# Side-chain replacements in a minibinder against peptidase M55

The target, peptidase M55 from a Chloroflexota bacterium: MKILIAADMEGITGVVNWDQVTPGQSEYERFRRIMTGDVNAAVRGCFEAGASEVIVADGHNFANNILIEELDPRARLNCGTPSPFAMVQGIDTGVDGVVFVGYHARAGATDAILNHTWSSKSVMNLWLNDTLTGEIGLNASVAGDFNAPVLMISGDAAACAEAKALLGEVETAVVKRAAGGRHSAT

The starting binder: MRRRRVRYYMRLKRSRGGRERIVTIEFVSEEDDEEIYEEIAEIAEYFREQYGFELLSIEREDED

Backbone model:
């Protein structure tokens, strides 16, 4: 069983503002380590569940956030931009399932942390065909084109609820709640 | 004087593996927002590069 972990940074444990996920800002380097830690937990979980191969796609900004020296050595890392499948790079290599780590809710979600698909200023809604969605739905649709279901998502409560509503049976790991919700992770 | 809100609908299309997918993005701005067209263009380019969607149309609501 070959698993692709599609990682984003906005939904990583402890992330509550843009300074933590923006290169060059004071908190960014600290949160690269935390992001890599969340990814490593997912890597371990995949192998414990019987995966034979794990690919990690770094899906935030320029795709260079994960610390390769701290990443679980059993995983292969896809990083850097541009890439043909962006946030799900590696999906075309015969993947059996996808795990979303550190995802965020679509634009317009109430009480979500860092809740936007692209621009927080002007984007109100996004539909894929007739379904209201964001990056969760878009990336799941790419994975579906390759017959790879999304098995699990981690992120804030809004992101996890969105994934369940869109995808049905998906395992969720809520790592934070909107605005001051970081205490709910443990 | 109260500022009006303007809506834009951008439609994008991707055909892959015999499937056709349409993305519709609703933008809301103030009527005097001079940056909205640049924002729309940036997002259109993002969707082309990252998801393979090509621009179909941009429509403004509240235009006579």
């Amino acid at each position: 069983m070959k698993i692709l972990i599609a990682a984003d940074m906005e939904g990583i444990t402890g992330v509550v503002n843009w300074d933590q996920v923006t290169p060059g800002q004071s908190e960014y380097e600290r949160f690269r380590r935390i992001m890599t830690g969340d990814v490593n937990a997912a890597v371990r979980g995949c192998f414990e569940a019987g995966a034979s191969e794990v690919i990690v796609a770094d899906g935030h900004n320029f795709a260079n956030n994960i610390l390769i020296e701290e990443l679980d050595p059993r995983a292969r890392l896809n990083c850097g931009t541009p890439s043909p499948f962006a946030m799900v790079q590696g999906i075309d290599t015969g993947v059996d399932g996808v795990v979303f780590v550190g995802y965020h809710a679509r634009a317009g979600a109430t009480d979500a942390i860092l809740n936007h698909t692209w621009s927080s200023k002007s984007v109100m809604n996004l539909w894929l065909n007739d379904t209201l969605t964001g990056e969760i739905g878009l990336n799941a649709s790419v994975a579906g084109d390759f017959n790879a279901p999304v098995l699990m998502i981690s992120g804030d409560a809004a992101a996890c609820a969105e994934a369940k509503a869109l995808l049905g049976e998906v395992e969720t790991a809520v790592v934070k709640r909107a605005a001051g919700g970081r205490h709910s992770a443990t | 004087m109260r500022r009006r809100r303007v809506r834009y609908y951008m439609r994008l299309k991707r055909s892959r593996g015999g499937r056709e997918r349409i993305v519709t993005i609703e933008f809301v701005s103030e009527e005097d927002d001079e940056e909205i067209y640049e924002e729309i263009a940036e997002i259109a380019e993002y969707f082309r590069e990252q998801y393979g969607f090509e621009l179909l149309s941009i429509e403004r609501e509240d235009e006579d």

The binder's second strand pairs with the target's backbone from S122 to N129. Its helix lies against target residues A86, W118 and L138, while several of its arginines reach target D145. The binder has 64 residues, so higher numbers always belong to the target.

All structures and outcomes here are computed predictions, not measurements. Each design is built on, and compared with, the best so far, called the incumbent.

## Design 1: I43→M/F47→Y

In a word, the prediction for I43→M/F47→Y is worse. Helix residue I43 only grazes the target, whereas methionine packs against W118 and V123. Tyrosine at 47 keeps phenylalanine's contact with target L138 but loses L126. Its hydroxyl may suit this leucine patch poorly, though either replacement could be responsible.

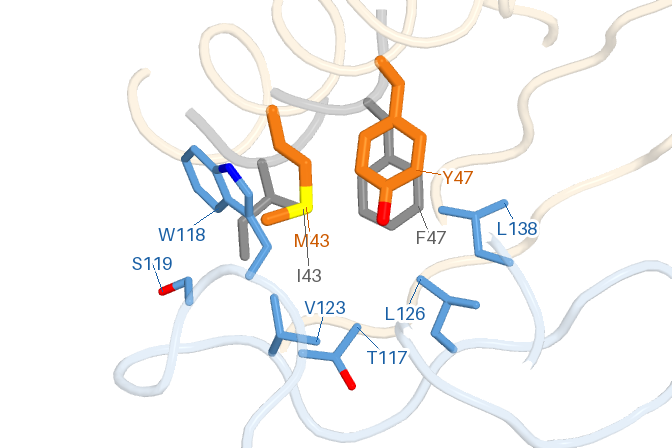
I43→M/F47→Y near target W118, V123, L126 and L138, with old side chains gray, new ones orange and target residues blue. Here and below, any dashes link polar atoms that lie close in one sampled model; the description keeps to bonds found in a majority of the models.

## Design 2: R21→Y/E26→D

The R21→Y/E26→D variant is predicted to bind about as well as the incumbent. On the pairing strand, Y21 still rests on target L128 and S141 but cannot make arginine's salt bridge to D145. The shorter D26 keeps its hydrogen bonds and W127 contact but stops packing on M124. New contacts from binder R14 to S141 and V142 may compensate. The starting design stays.

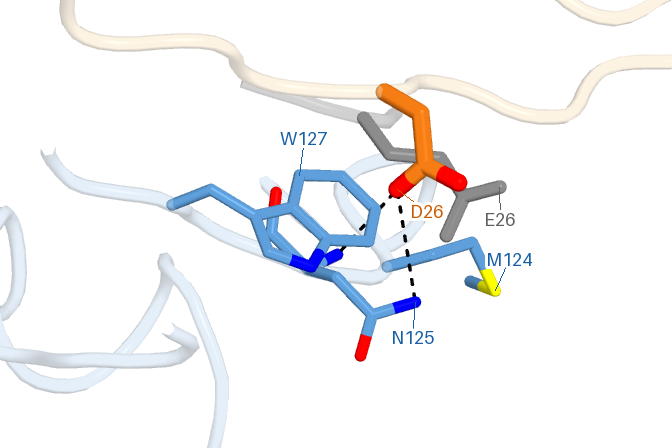
E26→D beside target M124, N125 and W127.

## Design 3: I25→E/F27→L

I25→E/F27→L is expected to weaken binding. Strand residue I25 covers target V123 and L126; glutamate retains only L126 and brings a charge to a nonpolar surface, a plausible cost. L27 keeps phenylalanine's contacts with S122 and V123, although its smaller size may also matter.

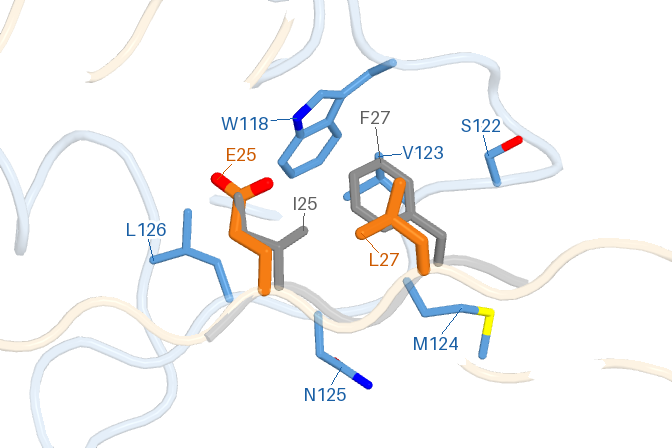
I25→E/F27→L near target S122, V123 and L126.

## Design 4: R14→M/V28→L

For R14→M/V28→L, the predicted verdict is better. Methionine on the first strand gives up the salt bridge to target D145 and finds no steady partner. However, binder R16 now packs on D145 and F146, and R21 hydrogen-bonds to S141, perhaps because the arginines are less crowded. L28 preserves valine's backbone bond to S122 and may cover M124 more fully. The shares cannot be separated, and both replacements enter the incumbent.

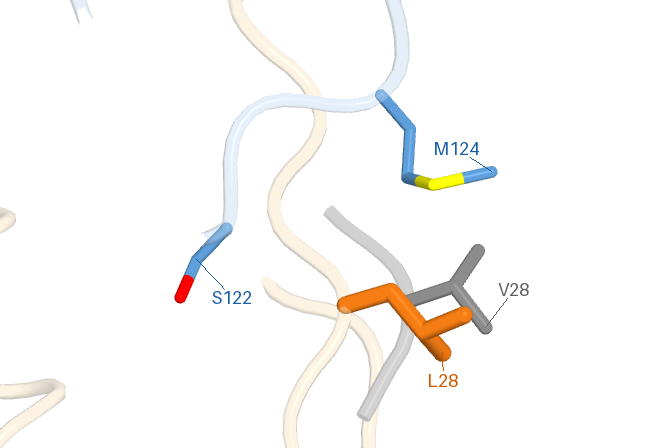
V28→L beside target S122 and M124.

## Design 5: E26→D/F53→A

The E26→D/F53→A variant binds less well in the prediction. D26 again loses its packing on target M124. In the loop after the helix, alanine removes the ring that rests on target L138. Since D26 was tolerated in design 2, this lost hydrophobic cover is the likelier cause, though the backgrounds differ.

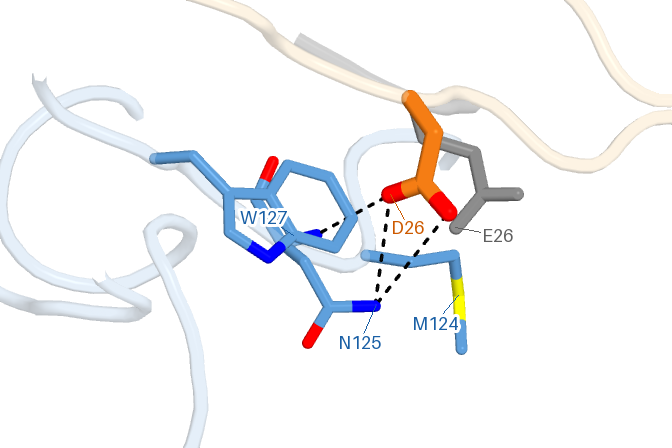
E26→D with target M124, N125 and W127.

## Design 6: R16→K/E39→R

R16→K/E39→R is expected to weaken binding sharply. Lysine retains the positive charge, yet loses arginine's salt bridge to target D145 and its packing on F146, touching F85 instead. On the helix, R39 keeps a hydrogen bond to S122 but loses glutamate's contacts with S119 and K121. The salt bridge from binder E35 to K121 also disappears, suggesting that a positive charge is unwelcome near this lysine.

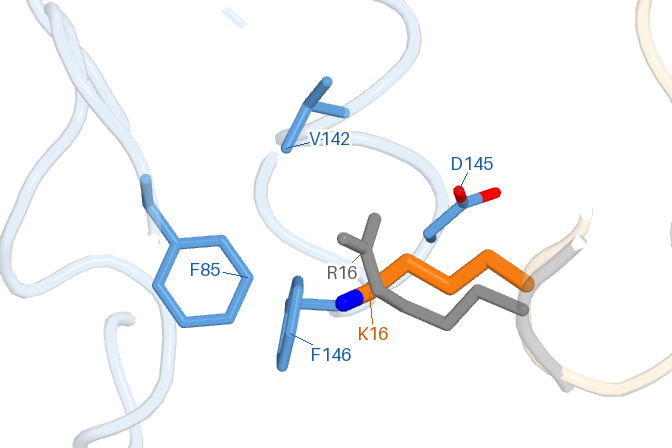
R16→K near target F85, D145 and F146.

## Design 7: G17→R/T24→V

The one-word forecast for G17→R/T24→V is better. Loop residue G17 has no steady contact, whereas arginine hydrogen-bonds to the backbone of target D145 and packs on F146. Binder R19 and E20 also gain hydrogen bonds, to G144 and N129 respectively. V24 keeps threonine's backbone pairing and packing with W127, replacing a hydroxyl with a methyl that may suit the indole ring better. Either could supply the gain, and both join the incumbent.

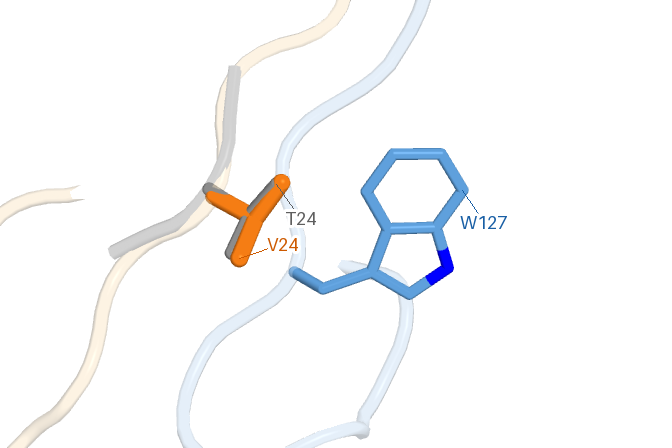
T24→V against target W127.

## Design 8: I43→V/Y46→F

The I43→V/Y46→F variant is predicted to bind more weakly. Position 43 remains marginal, now brushing target S120 instead of S119 and V123, and F46 packs on W118 as tyrosine does. Binder Q50 loses a hydrogen bond to S83. A smaller residue at 43 might let the helix shift, but the direct contacts explain little.

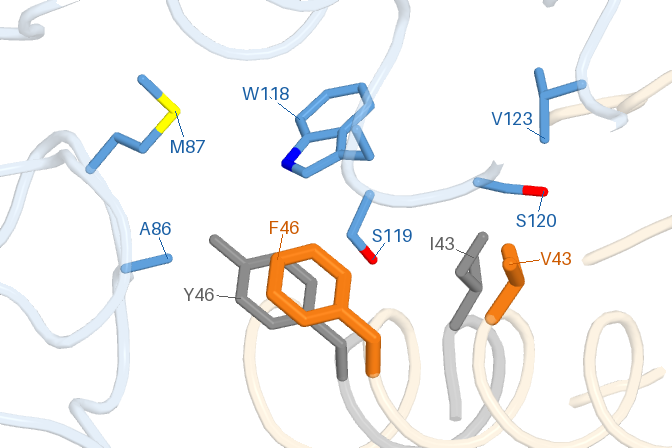
I43→V/Y46→F near target W118, S119, S120 and V123.

## Design 9: E26→Q/I43→V

E26→Q/I43→V is expected to reduce binding. Glutamine reproduces glutamate's contacts with target M124, N125 and W127, without the charge. V43 has no steady target contact, and the bond from Q50 to S83 is lost again. The repetition casts suspicion on valine, although it is never tested alone.

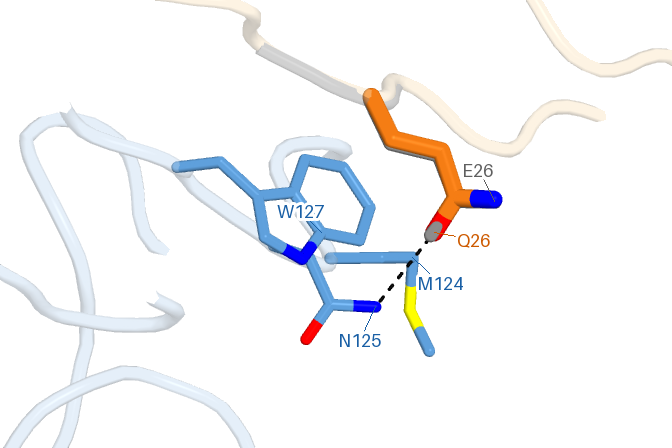
E26→Q beside target M124, N125 and W127.

## Design 10: Y46→F/Q50→N

Y46→F/Q50→N comes out neutral in the prediction. F46 keeps target W118 and adds A86. Near the helix end, the shorter N50 retains A86 and the bond to the S83 backbone, but loses P82, F85 and the other S83 bond. The hydroxyl of Y46 thus seems dispensable, pointing further toward V43 in design 8. The incumbent is unchanged.

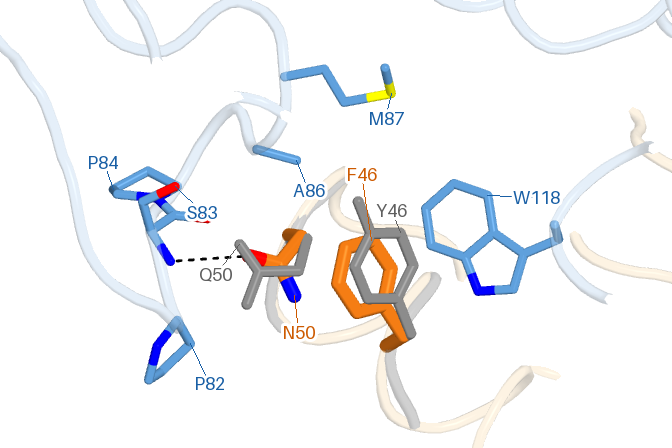
Y46→F/Q50→N near target P82, S83, A86 and W118.

## Design 11: V23→F/I36→K

The V23→F/I36→K variant is predicted to bind far worse. V23 sits on target L126, while the bulkier phenylalanine contacts L128 and L138 instead, possibly disturbing the strand: binder E20 loses its bond to N129. Helix position 36 only skims S122 with either residue, but the E35 salt bridge to K121 breaks, again with a positive charge added nearby.

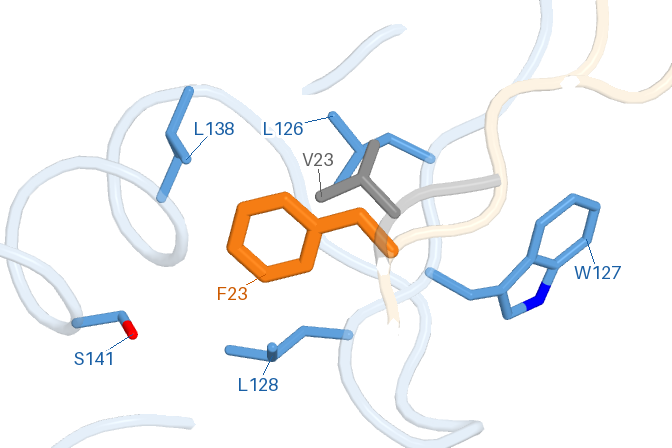
V23→F among target L126, L128 and L138.

## Design 12: E20→S/L28→M

E20→S/L28→M is expected to leave binding much as it is. At the start of the pairing strand, serine loses the backbone hydrogen bond to target N129, keeping only a faint contact. M28, another flexible hydrophobic residue, matches leucine's backbone bond to S122 and packing on M124. Neither replacement is kept.

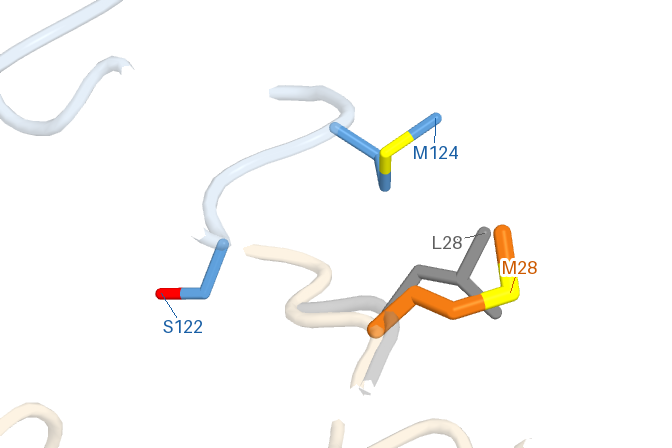
L28→M beside target S122 and M124.

## Design 13: E26→G/L28→M

The computed verdict on E26→G/L28→M is much worse. M28 again preserves its contacts and was tolerated in design 12, which implicates glycine. G26 still pairs with the target backbone, but has no side chain to pack on M124 and W127 or bond to N125. Its flexibility probably loosens the strand too, and a new contact from binder Y9 to W127 does not make up the loss.

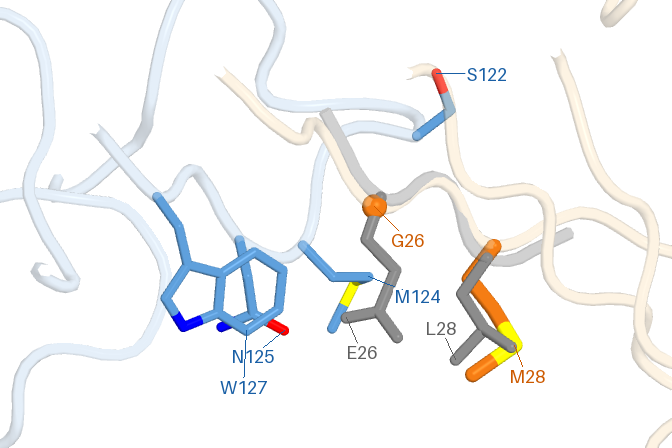
E26→G/L28→M along target S122, M124, N125 and W127.

## Design 14: F27→Y/Y46→I

The F27→Y/Y46→I variant has weaker predicted binding. Y27 still packs on target S122 and V123, and I46 on W118, so these contacts do not explain the decline. Elsewhere, binder R21 and Q50 lose hydrogen bonds to S141 and S83. The added hydroxyl at 27 or the missing ring at 46 may alter the fit.

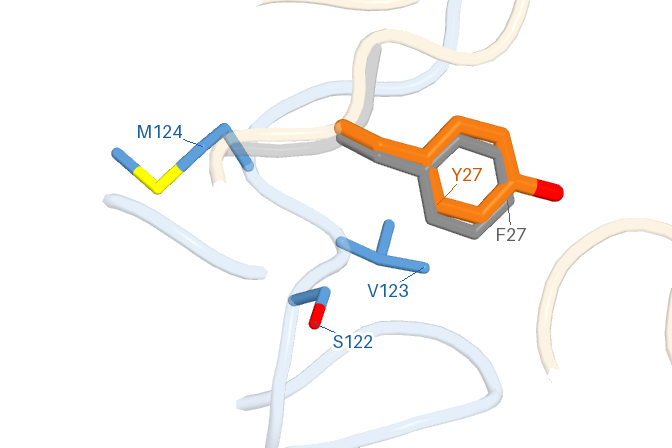
F27→Y against target S122 and V123.

## Design 15: I22→Y/E39→W

I22→Y/E39→W is expected to weaken binding greatly. Strand position 22 binds target N129 through its backbone, which tyrosine preserves. W39 packs on W118 and S119 but forfeits glutamate's hydrogen bonds to S119 and S122 and its contact with K121. As in design 6, removing E39 accompanies a large decline, suggesting that this polar site prefers a carboxylate, though both designs carry another replacement.

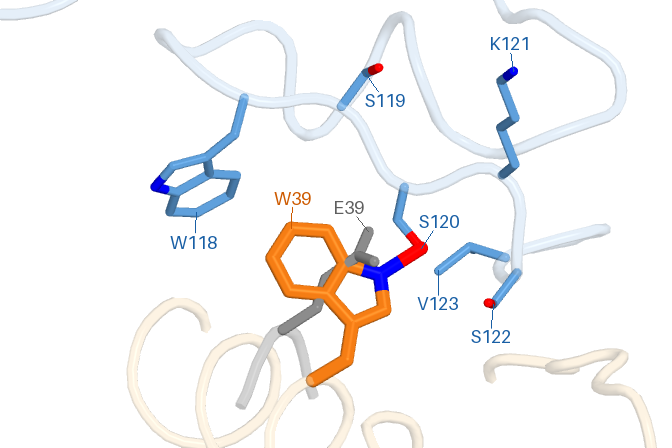
E39→W near target W118, S119, K121 and S122.

## The resulting binder

Design 7 is the best overall, carrying R14→M/G17→R/T24→V/V28→L. It is predicted to bind far better than the starting design, with a confidently modelled interface.

Its sequence: MRRRRVRYYMRLKMSRRGRERIVVIEFLSEEDDEEIYEEIAEIAEYFREQYGFELLSIEREDED

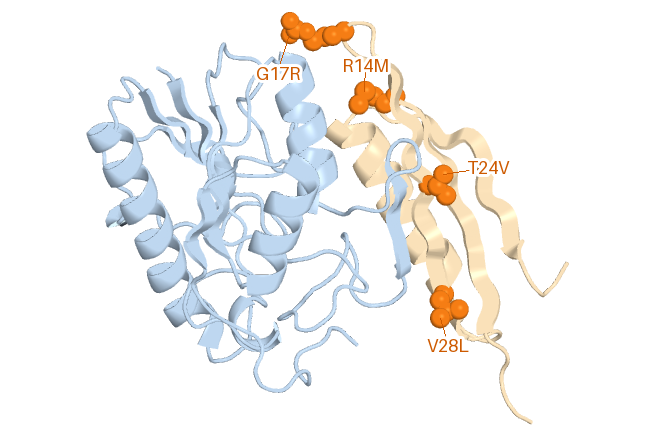
The final complex, with the target pale blue, the binder pale orange and side chains that differ from the start as orange spheres.

## What the target wants

The predictions favor a binder strand, residues 22 to 28, paired with target S122 to N129. Its side chains should be largely nonpolar: compact V23 and I25 over L126, V24 on W127, F27 on V123, and leucine or methionine at 28 on M124. Position 26 does well with glutamate, tolerates aspartate in one setting, and should not be glycine.

Around the helix, they favor retaining I43, an aromatic residue at 46 against W118, F47 and F53 against L138, and an amide at 50 near S83. Charge divides by region: arginines at 16 and 17 suit target D145 and F146, while E35 and E39 suit K121 and its neighboring serines.

Because replacements come in pairs, these preferences remain inferences. The predictions argue against positive charge near K121, bulky rings at 23 or 39, charge at 25, and added hydroxyls at 27 or 47.